The target was a DUF2018 domain-containing protein.

Target sequence: MITFNFDKEYTTTPYARNEEHDKEKNGKDFEENYLSKWINEKREVLIKVDNLELPFSDSFVDASFCKLIRQDKELFNKYIKIDDKTEDEKDLLNTIKEVLARQ

Starting minibinder sequence: SPILDSLASILYIAVKNLNLELFVNVYKGMKGLFPLDEVQNYFGKVIKTIARRHGKEAGEKAEKLVKEAD

Folding the sequences together gives this model.
Amino acid sequence: MITFNFDKEYTTTPYARNEEHDKEKNGKDFEENYLSKWINEKREVLIKVDNLELPFSDSFVDASFCKLIRQDKELFNKYIKIDDKTEDEKDLLNTIKEVLARQ
Amino acid sequence: SPILDSLASILYIAVKNLNLELFVNVYKGMKGLFPLDEVQNYFGKVIKTIARRHGKEAGEKAEKLVKEAD
Repeated sequence: MITFNFDKEYTTTPYARNEEHDKEKNGKDFEENYLSKWINEKREVLIKVDNLELPFSDSFVDASFCKLIRQDKELFNKYIKIDDKTEDEKDLLNTIKEVLARQ
Repeated sequence: SPILDSLASILYIAVKNLNLELFVNVYKGMKGLFPLDEVQNYFGKVIKTIARRHGKEAGEKAEKLVKEAD
């Protein structure tokens, strides 16, 4: 199982849904090039979030984590673990829950 | 896009330096670009970040300014 520090290895400002609002670091990009890649490679990943400069937006989370959970929750949970120690990790987990509940 | 990066960079600077005038101006700008409920929910979280980084009184001032801008 590998550890991925989101705020060090991707972005400290996860606000954009897709390339319309941030060309390089957005929810669609994270889903396609990180989350889906890890799942397709059958790689177990622990995601840590230590110190964001801006909180996760609903749009980022909807386009990334929630998209894959809606597609196949059991497959997502098999490979993707989110830590729950920091305030930013707790915020991410709560944001995922809230966005999914709107369906 | 340098414009979209600029919005995130401006908000980051405002939060880091506790520049509440800039913070409110970004809020007003984002209301024109995104659905109001999404902007309000996101800025509710940014206010919590301000409170965590700069203290409870700073968070309360930020919250008041957002409410006044509505």

Nothing here was measured experimentally: all structures and effects on binding were predicted by computation.

Step 1 set Y12A against the starting design: predicted binding was much stronger. In binder helix 1, Tyr12 had rested against target Glu53, whereas alanine touched both Glu53 and Leu54. The small side chain may have let the helix seat better. Contacts also shifted along helix 3, where binder Arg52 reached target Glu87, binder Arg53 hydrogen-bonded to the Glu53 backbone, and binder Lys45 exchanged a salt bridge with target Asp91 for one with Asp58. This variant became the template, the design on which further edits were made.

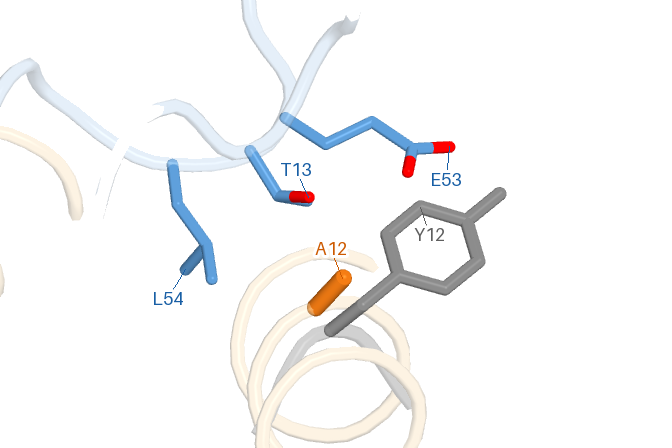
Y12A beside target Thr13, Glu53 and Leu54, with the old side chain in gray, the new one in orange and target residues in blue. The close-ups each come from a single predicted structure, whose polar contacts are dashed; the description keeps to bonds found in a majority of the models.

Step 2 compared the S1A variant with the template: the two were predicted to bind about equally. Ser1, at the binder's amino terminus, had only grazed target Glu19, Glu20 and Lys23, and alanine grazed Lys23 alone. The hydroxyl appeared to matter little, and serine stayed.

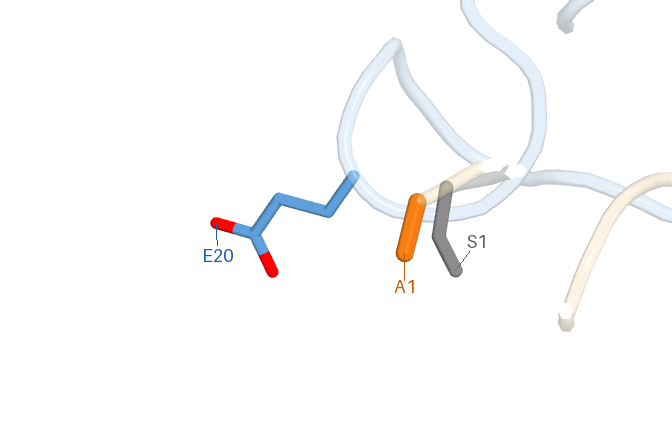
S1A near target Glu20.

In step 3, there was reason to expect that R53M made binding much weaker. Arg53 in binder helix 3 had hydrogen-bonded to the backbone of target Leu52 and Glu53. Methionine, whose side chain cannot donate such bonds, made only a glancing contact with Leu52. Losing this polar attachment to the loop probably explained the drop, and the edit was discarded.

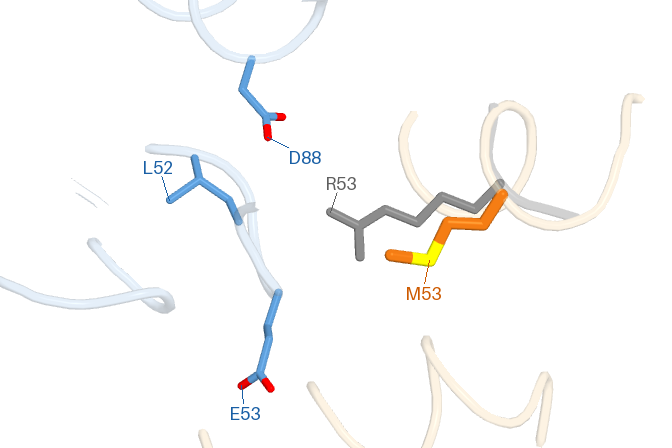
R53M with target Leu52, Glu53 and Asp88.

Step 4 set A8I against the template: predicted binding was stronger. Ala8 in binder helix 1 had touched target Tyr15, and isoleucine extended this contact to Thr13. Elsewhere, binder Val15 gained packing against target Leu54, and binder Leu4 traded a backbone hydrogen bond to target Tyr15 for packing against it. The larger nonpolar side chain plausibly filled space that alanine left open. A8I joined Y12A in the template.

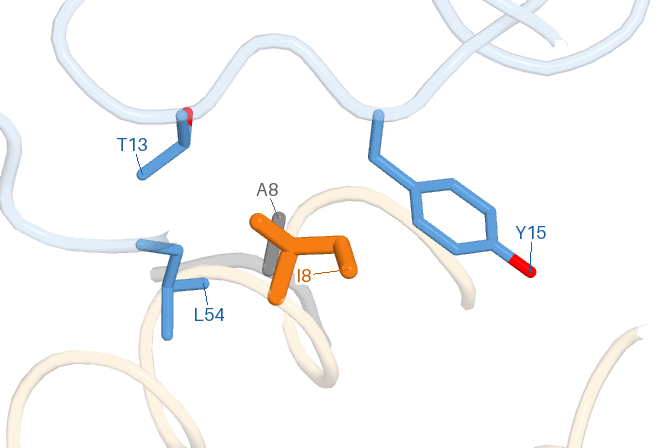
A8I with target Thr13, Tyr15 and Leu54.

Step 5 compared a variant carrying L4V and D5V with the template: the variant was predicted to bind more tightly. In binder helix 1, Val4 kept the contacts that leucine had made with target Tyr15 and His21. Binder Asp5 had placed a negative charge near target Asp22, whereas valine packed against that residue. Either a better fit at position 4 or relief of repulsion could have helped, and this step did not separate them. Both edits entered the template.

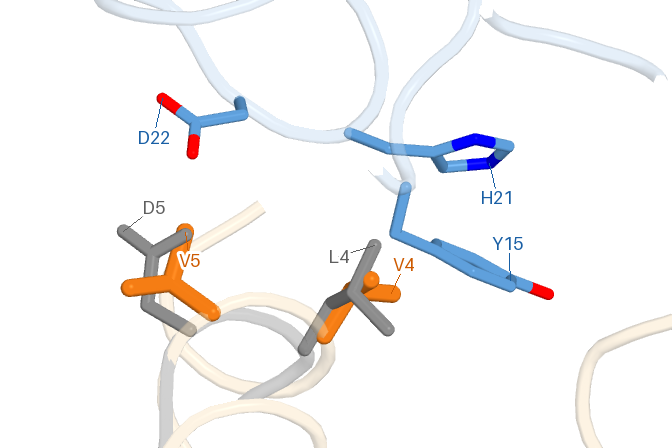
L4V and D5V with target Tyr15, His21 and Asp22.

In step 6, R53K and V66I together were expected to make binding neither stronger nor weaker. Binder Lys53 only brushed target Asn51, Leu52 and Glu53, without arginine's backbone hydrogen bonds. Position 66, in binder helix 4, had no lasting target contact with either side chain. The contrast with methionine suggested that a positive charge near this acidic surface mattered more than those particular bonds. Neither edit was kept.

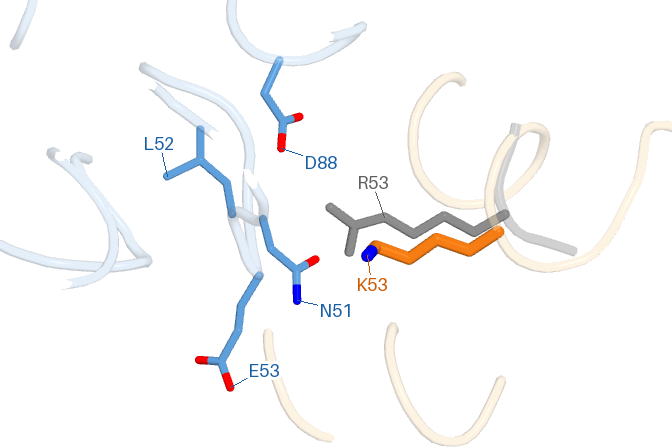
R53K with target Asn51, Leu52, Glu53 and Asp88.

Step 7 set V15K against the template: computed binding was about equivalent. Val15 in binder helix 1 had lain against target Leu54, while lysine instead hydrogen-bonded to the Glu53 backbone. Binder Arg53 lost its bonds to that loop, but binder Val46 and Thr49 gained contacts with target Leu54 and Pro55, respectively. Gains and losses may have cancelled, and valine was retained.

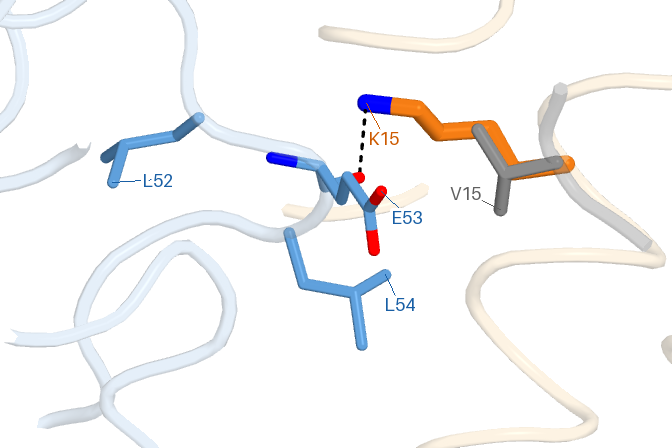
V15K with target Leu52, Glu53 and Leu54.

Step 8 compared a variant carrying V15W and F34I with the template: the variant was predicted to bind far more weakly. Binder Trp15 gave up target Leu54 to lie against Glu53 and bond to its backbone, while binder Arg53 again lost both backbone bonds. In a binder loop, Ile34 kept phenylalanine's contact with target His21 but not with Tyr15. The bulky tryptophan, the lost aromatic packing or both may have been responsible. Both edits were dropped.

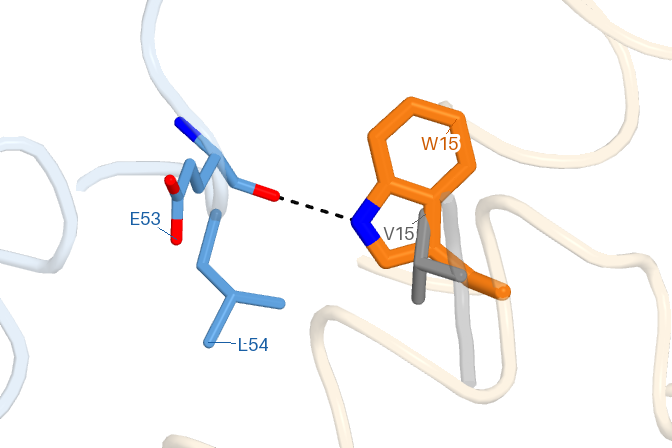
V15W with target Glu53 and Leu54.

In step 9, there was reason to expect that V4R with R52K made binding weaker. Arginine at binder position 4 found no stable partner, forfeiting valine's packing against target Tyr15 and His21. In helix 3, binder Arg52 had touched target Glu87 and formed salt bridges with Asp88 and Asp91, whereas the shorter lysine only skimmed Glu87. Either loss could have accounted for the result, and the template was unchanged.

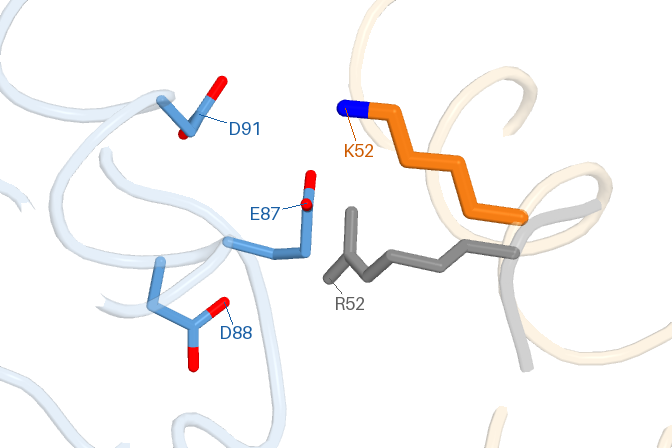
R52K with target Glu87, Asp88 and Asp91.

Step 10 set V46Y against the template: predicted binding was weaker. Val46 in binder helix 3 had sat against target Pro55, and tyrosine reached Leu54 as well. However, binder Met30 and Tyr42 stopped packing against target Tyr15, and binder Ser1 lost its backbone bond to target Glu20. The large ring may have disturbed the surrounding fit more than new polar contacts from binder Tyr42 and Lys45 could offset. Valine stayed.

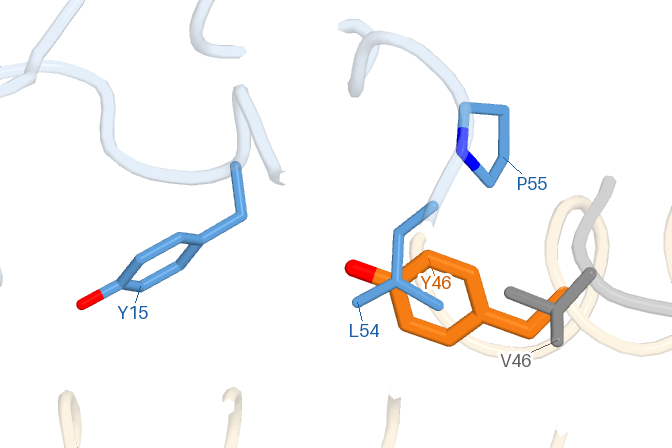
V46Y with target Tyr15, Leu54 and Pro55.

Step 11 compared the Y42V variant with the template: the variant was modelled as binding much more weakly. Tyr42 in binder helix 3 had spanned target Tyr15, Pro55 and Ser57 and hydrogen-bonded to the Pro55 backbone. Valine retained only the Tyr15 contact, apparently lacking the reach and the hydroxyl needed to link two target loops. The edit was rejected.

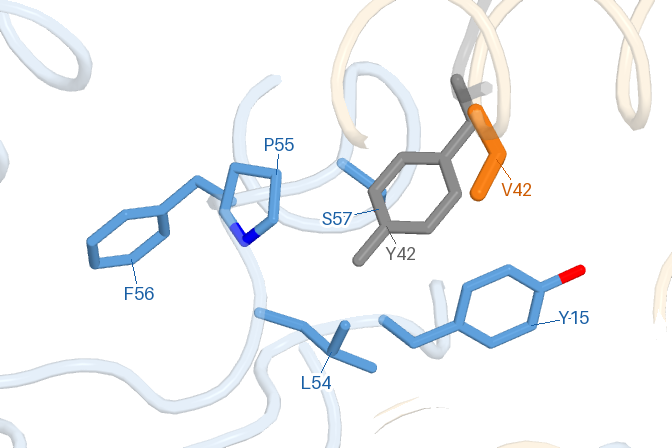
Y42V with target Tyr15, Leu54, Pro55, Phe56 and Ser57.

In step 12, Y42V combined with K45N was expected to make binding much weaker. Binder Val42 scarcely reached target Tyr15 and Ser57. One helical turn along, binder Lys45 had formed salt bridges with target Asp58 and Glu98 and a hydrogen bond with Thr95. Neutral asparagine still touched target Pro55 but replaced those links with hydrogen bonds to Asp58 and the Phe56 backbone. Because Y42V alone was already very damaging, the effect of K45N remained unclear. Neither edit was kept.

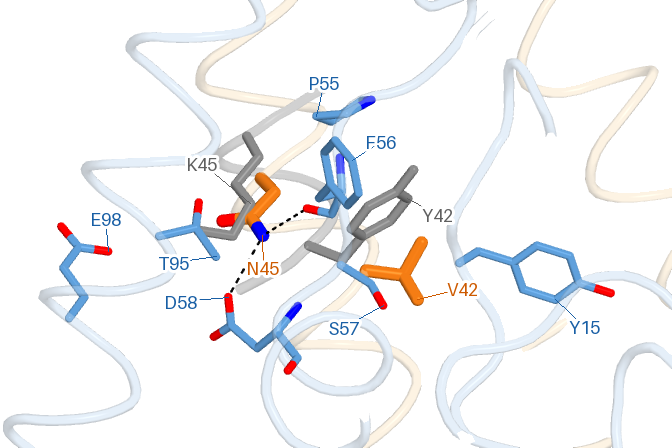
K45N and Y42V with target Tyr15, Pro55, Phe56, Ser57, Asp58, Thr95 and Glu98.

Step 13 set V4L with R52H against the template: computed binding was weaker. Binder Leu4 touched target Tyr15 and His21, as valine had. Binder His52, shorter than arginine and mostly uncharged, kept the contact with target Glu87 but lost the salt bridges to Asp88 and Asp91. That was the more visible change, although the pair alone could not establish it as the cause. Both edits were set aside.

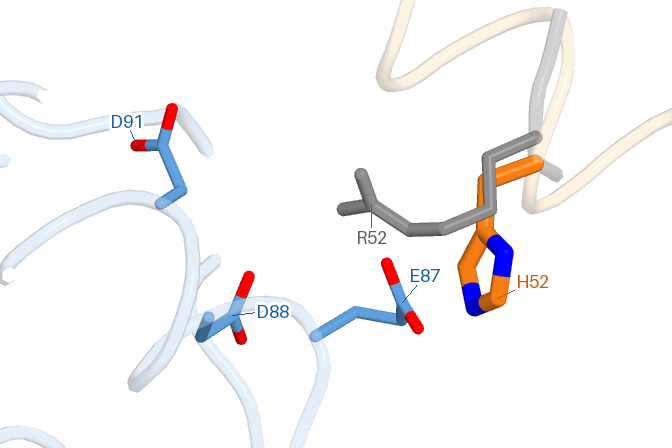
R52H with target Glu87, Asp88 and Asp91.

Step 14 compared a variant carrying V4I and V5E with the template: the two were predicted to bind similarly. Binder Ile4 touched target His21 but no longer Tyr15. Binder Glu5 packed against target Asp22 and restored a like charge beside it. Tolerance of this charge hinted that the gain in step 5 was not simply relief of repulsion. The template kept both valines.

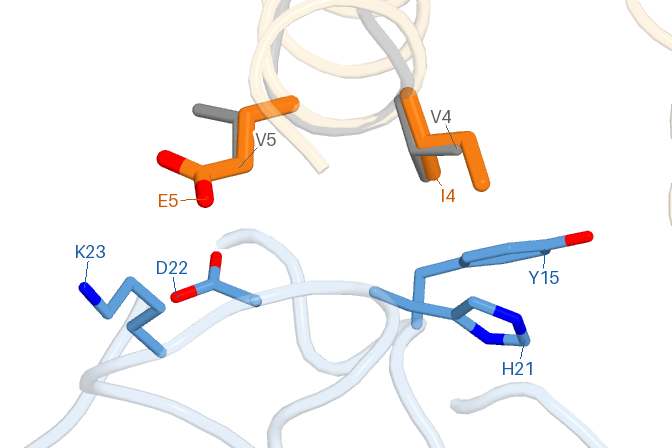
V5E and V4I with target Tyr15, His21, Asp22 and Lys23.

In step 15, there was reason to expect that R52H alone left binding about the same. Binder His52 again touched target Glu87 without bridging to Asp88 or Asp91, so those salt bridges appeared dispensable. This pointed to V4L, alone or in combination, as the liability in step 13, though the contacts did not show why. Arginine was retained.

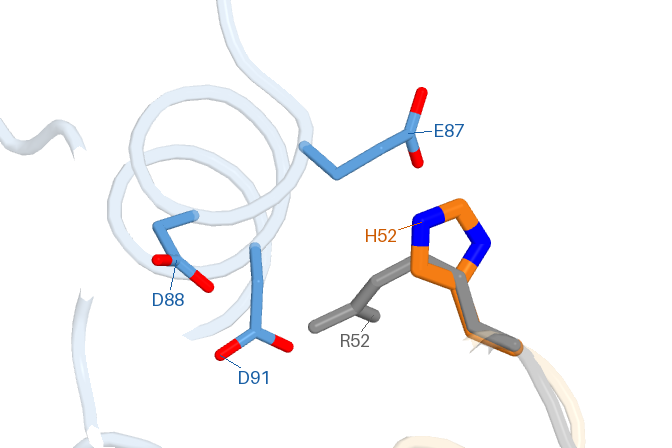
R52H beside target Glu87, Asp88 and Asp91.

Step 16 set F34S against the template: predicted binding was roughly equivalent. Binder Phe34 had leaned on target Tyr15 and His21, whereas serine hydrogen-bonded to Tyr15. Binder Glu38 gained a salt bridge with target Arg17, while two bridges from helix 3 were lost. Polar contacts may have compensated for the missing ring, and this tolerance made V15W the likelier culprit in step 8. The edit was not adopted.

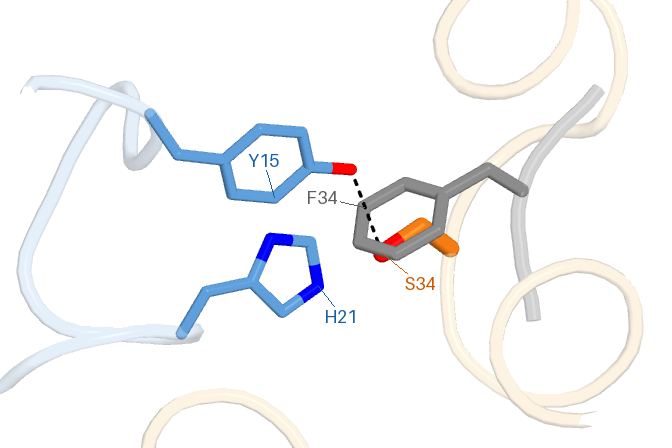
F34S with target Tyr15 and His21.

Step 17 compared the R53K variant with the template: the two were computed to bind about equally. Binder Lys53 kept the hydrogen bond to the backbone of target Leu52 and lost the one to Glu53. Together with steps 3 and 6, this suggested that either long, positively charged side chain could serve here. Arginine stayed.

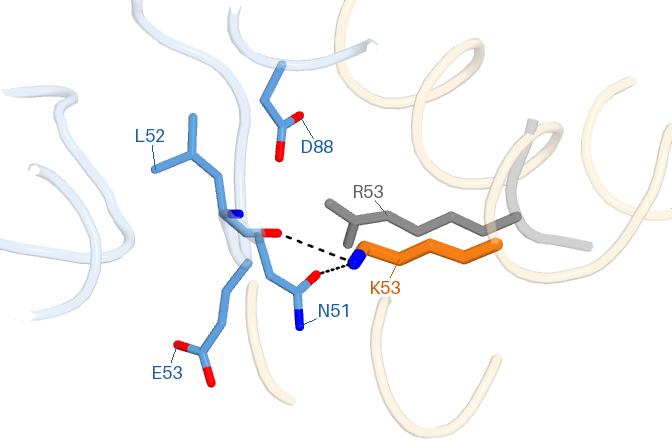
R53K beside target Asn51, Leu52, Glu53 and Asp88.

In step 18, V4L with M30V was expected to make binding weaker. Binder Leu4 again preserved the contacts with target Tyr15 and His21. Met30 in binder helix 2 had reached target Tyr15, but the shorter valine did not, and binder Phe34 also lost its hold on that ring. Thinner packing around Tyr15 may have contributed, but V4L was already suspect and M30V was not isolated. Neither edit was kept.

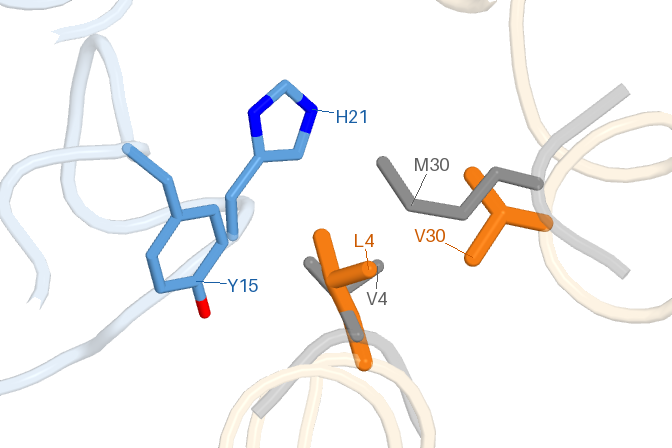
V4L and M30V with target Tyr15 and His21.

The best design overall was the template from step 5, which carried L4V, D5V, A8I and Y12A. It was predicted to bind far more strongly than the starting design, and its interface was modelled with confidence.

Final sequence: SPIVVSLISILAIAVKNLNLELFVNVYKGMKGLFPLDEVQNYFGKVIKTIARRHGKEAGEKAEKLVKEAD

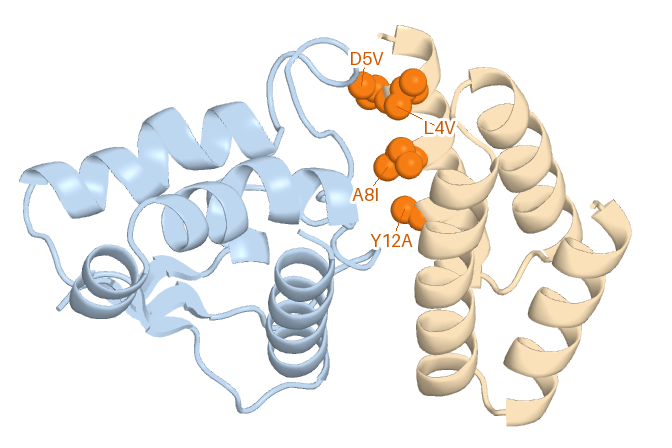
The final complex, with the target in pale blue, the binder in pale orange and the side chains that differ from the start as orange spheres.

Taken together, the predictions favored a binder that fitted closely against two target loops, one bearing Tyr15 and His21 and the other running from Leu52 to Ser57. The clearest requirements lay in binder helix 3: tyrosine at position 42 to span both loops, and arginine or lysine at 53 beside the backbone of target Leu52 and Glu53. Binder Asn41 and Lys45 added polar links to target Asp58, although neither was edited alone. In binder helix 1, the predictions favored a small residue at 12, a larger nonpolar one at 8 and, on the evidence of paired edits only, a beta-branched valine or isoleucine at 4. Binder positions 1, 5, 34 and 52 tolerated some change, and position 15 accepted valine or lysine.

The choices to avoid in the binder were tyrosine at 12 or 46 and probably tryptophan at 15, all bulky rings facing the target stretch from Glu53 to Pro55. The predictions also disfavored shortening Tyr42 to valine, placing uncharged methionine at 53 and, less certainly, placing leucine or arginine at 4.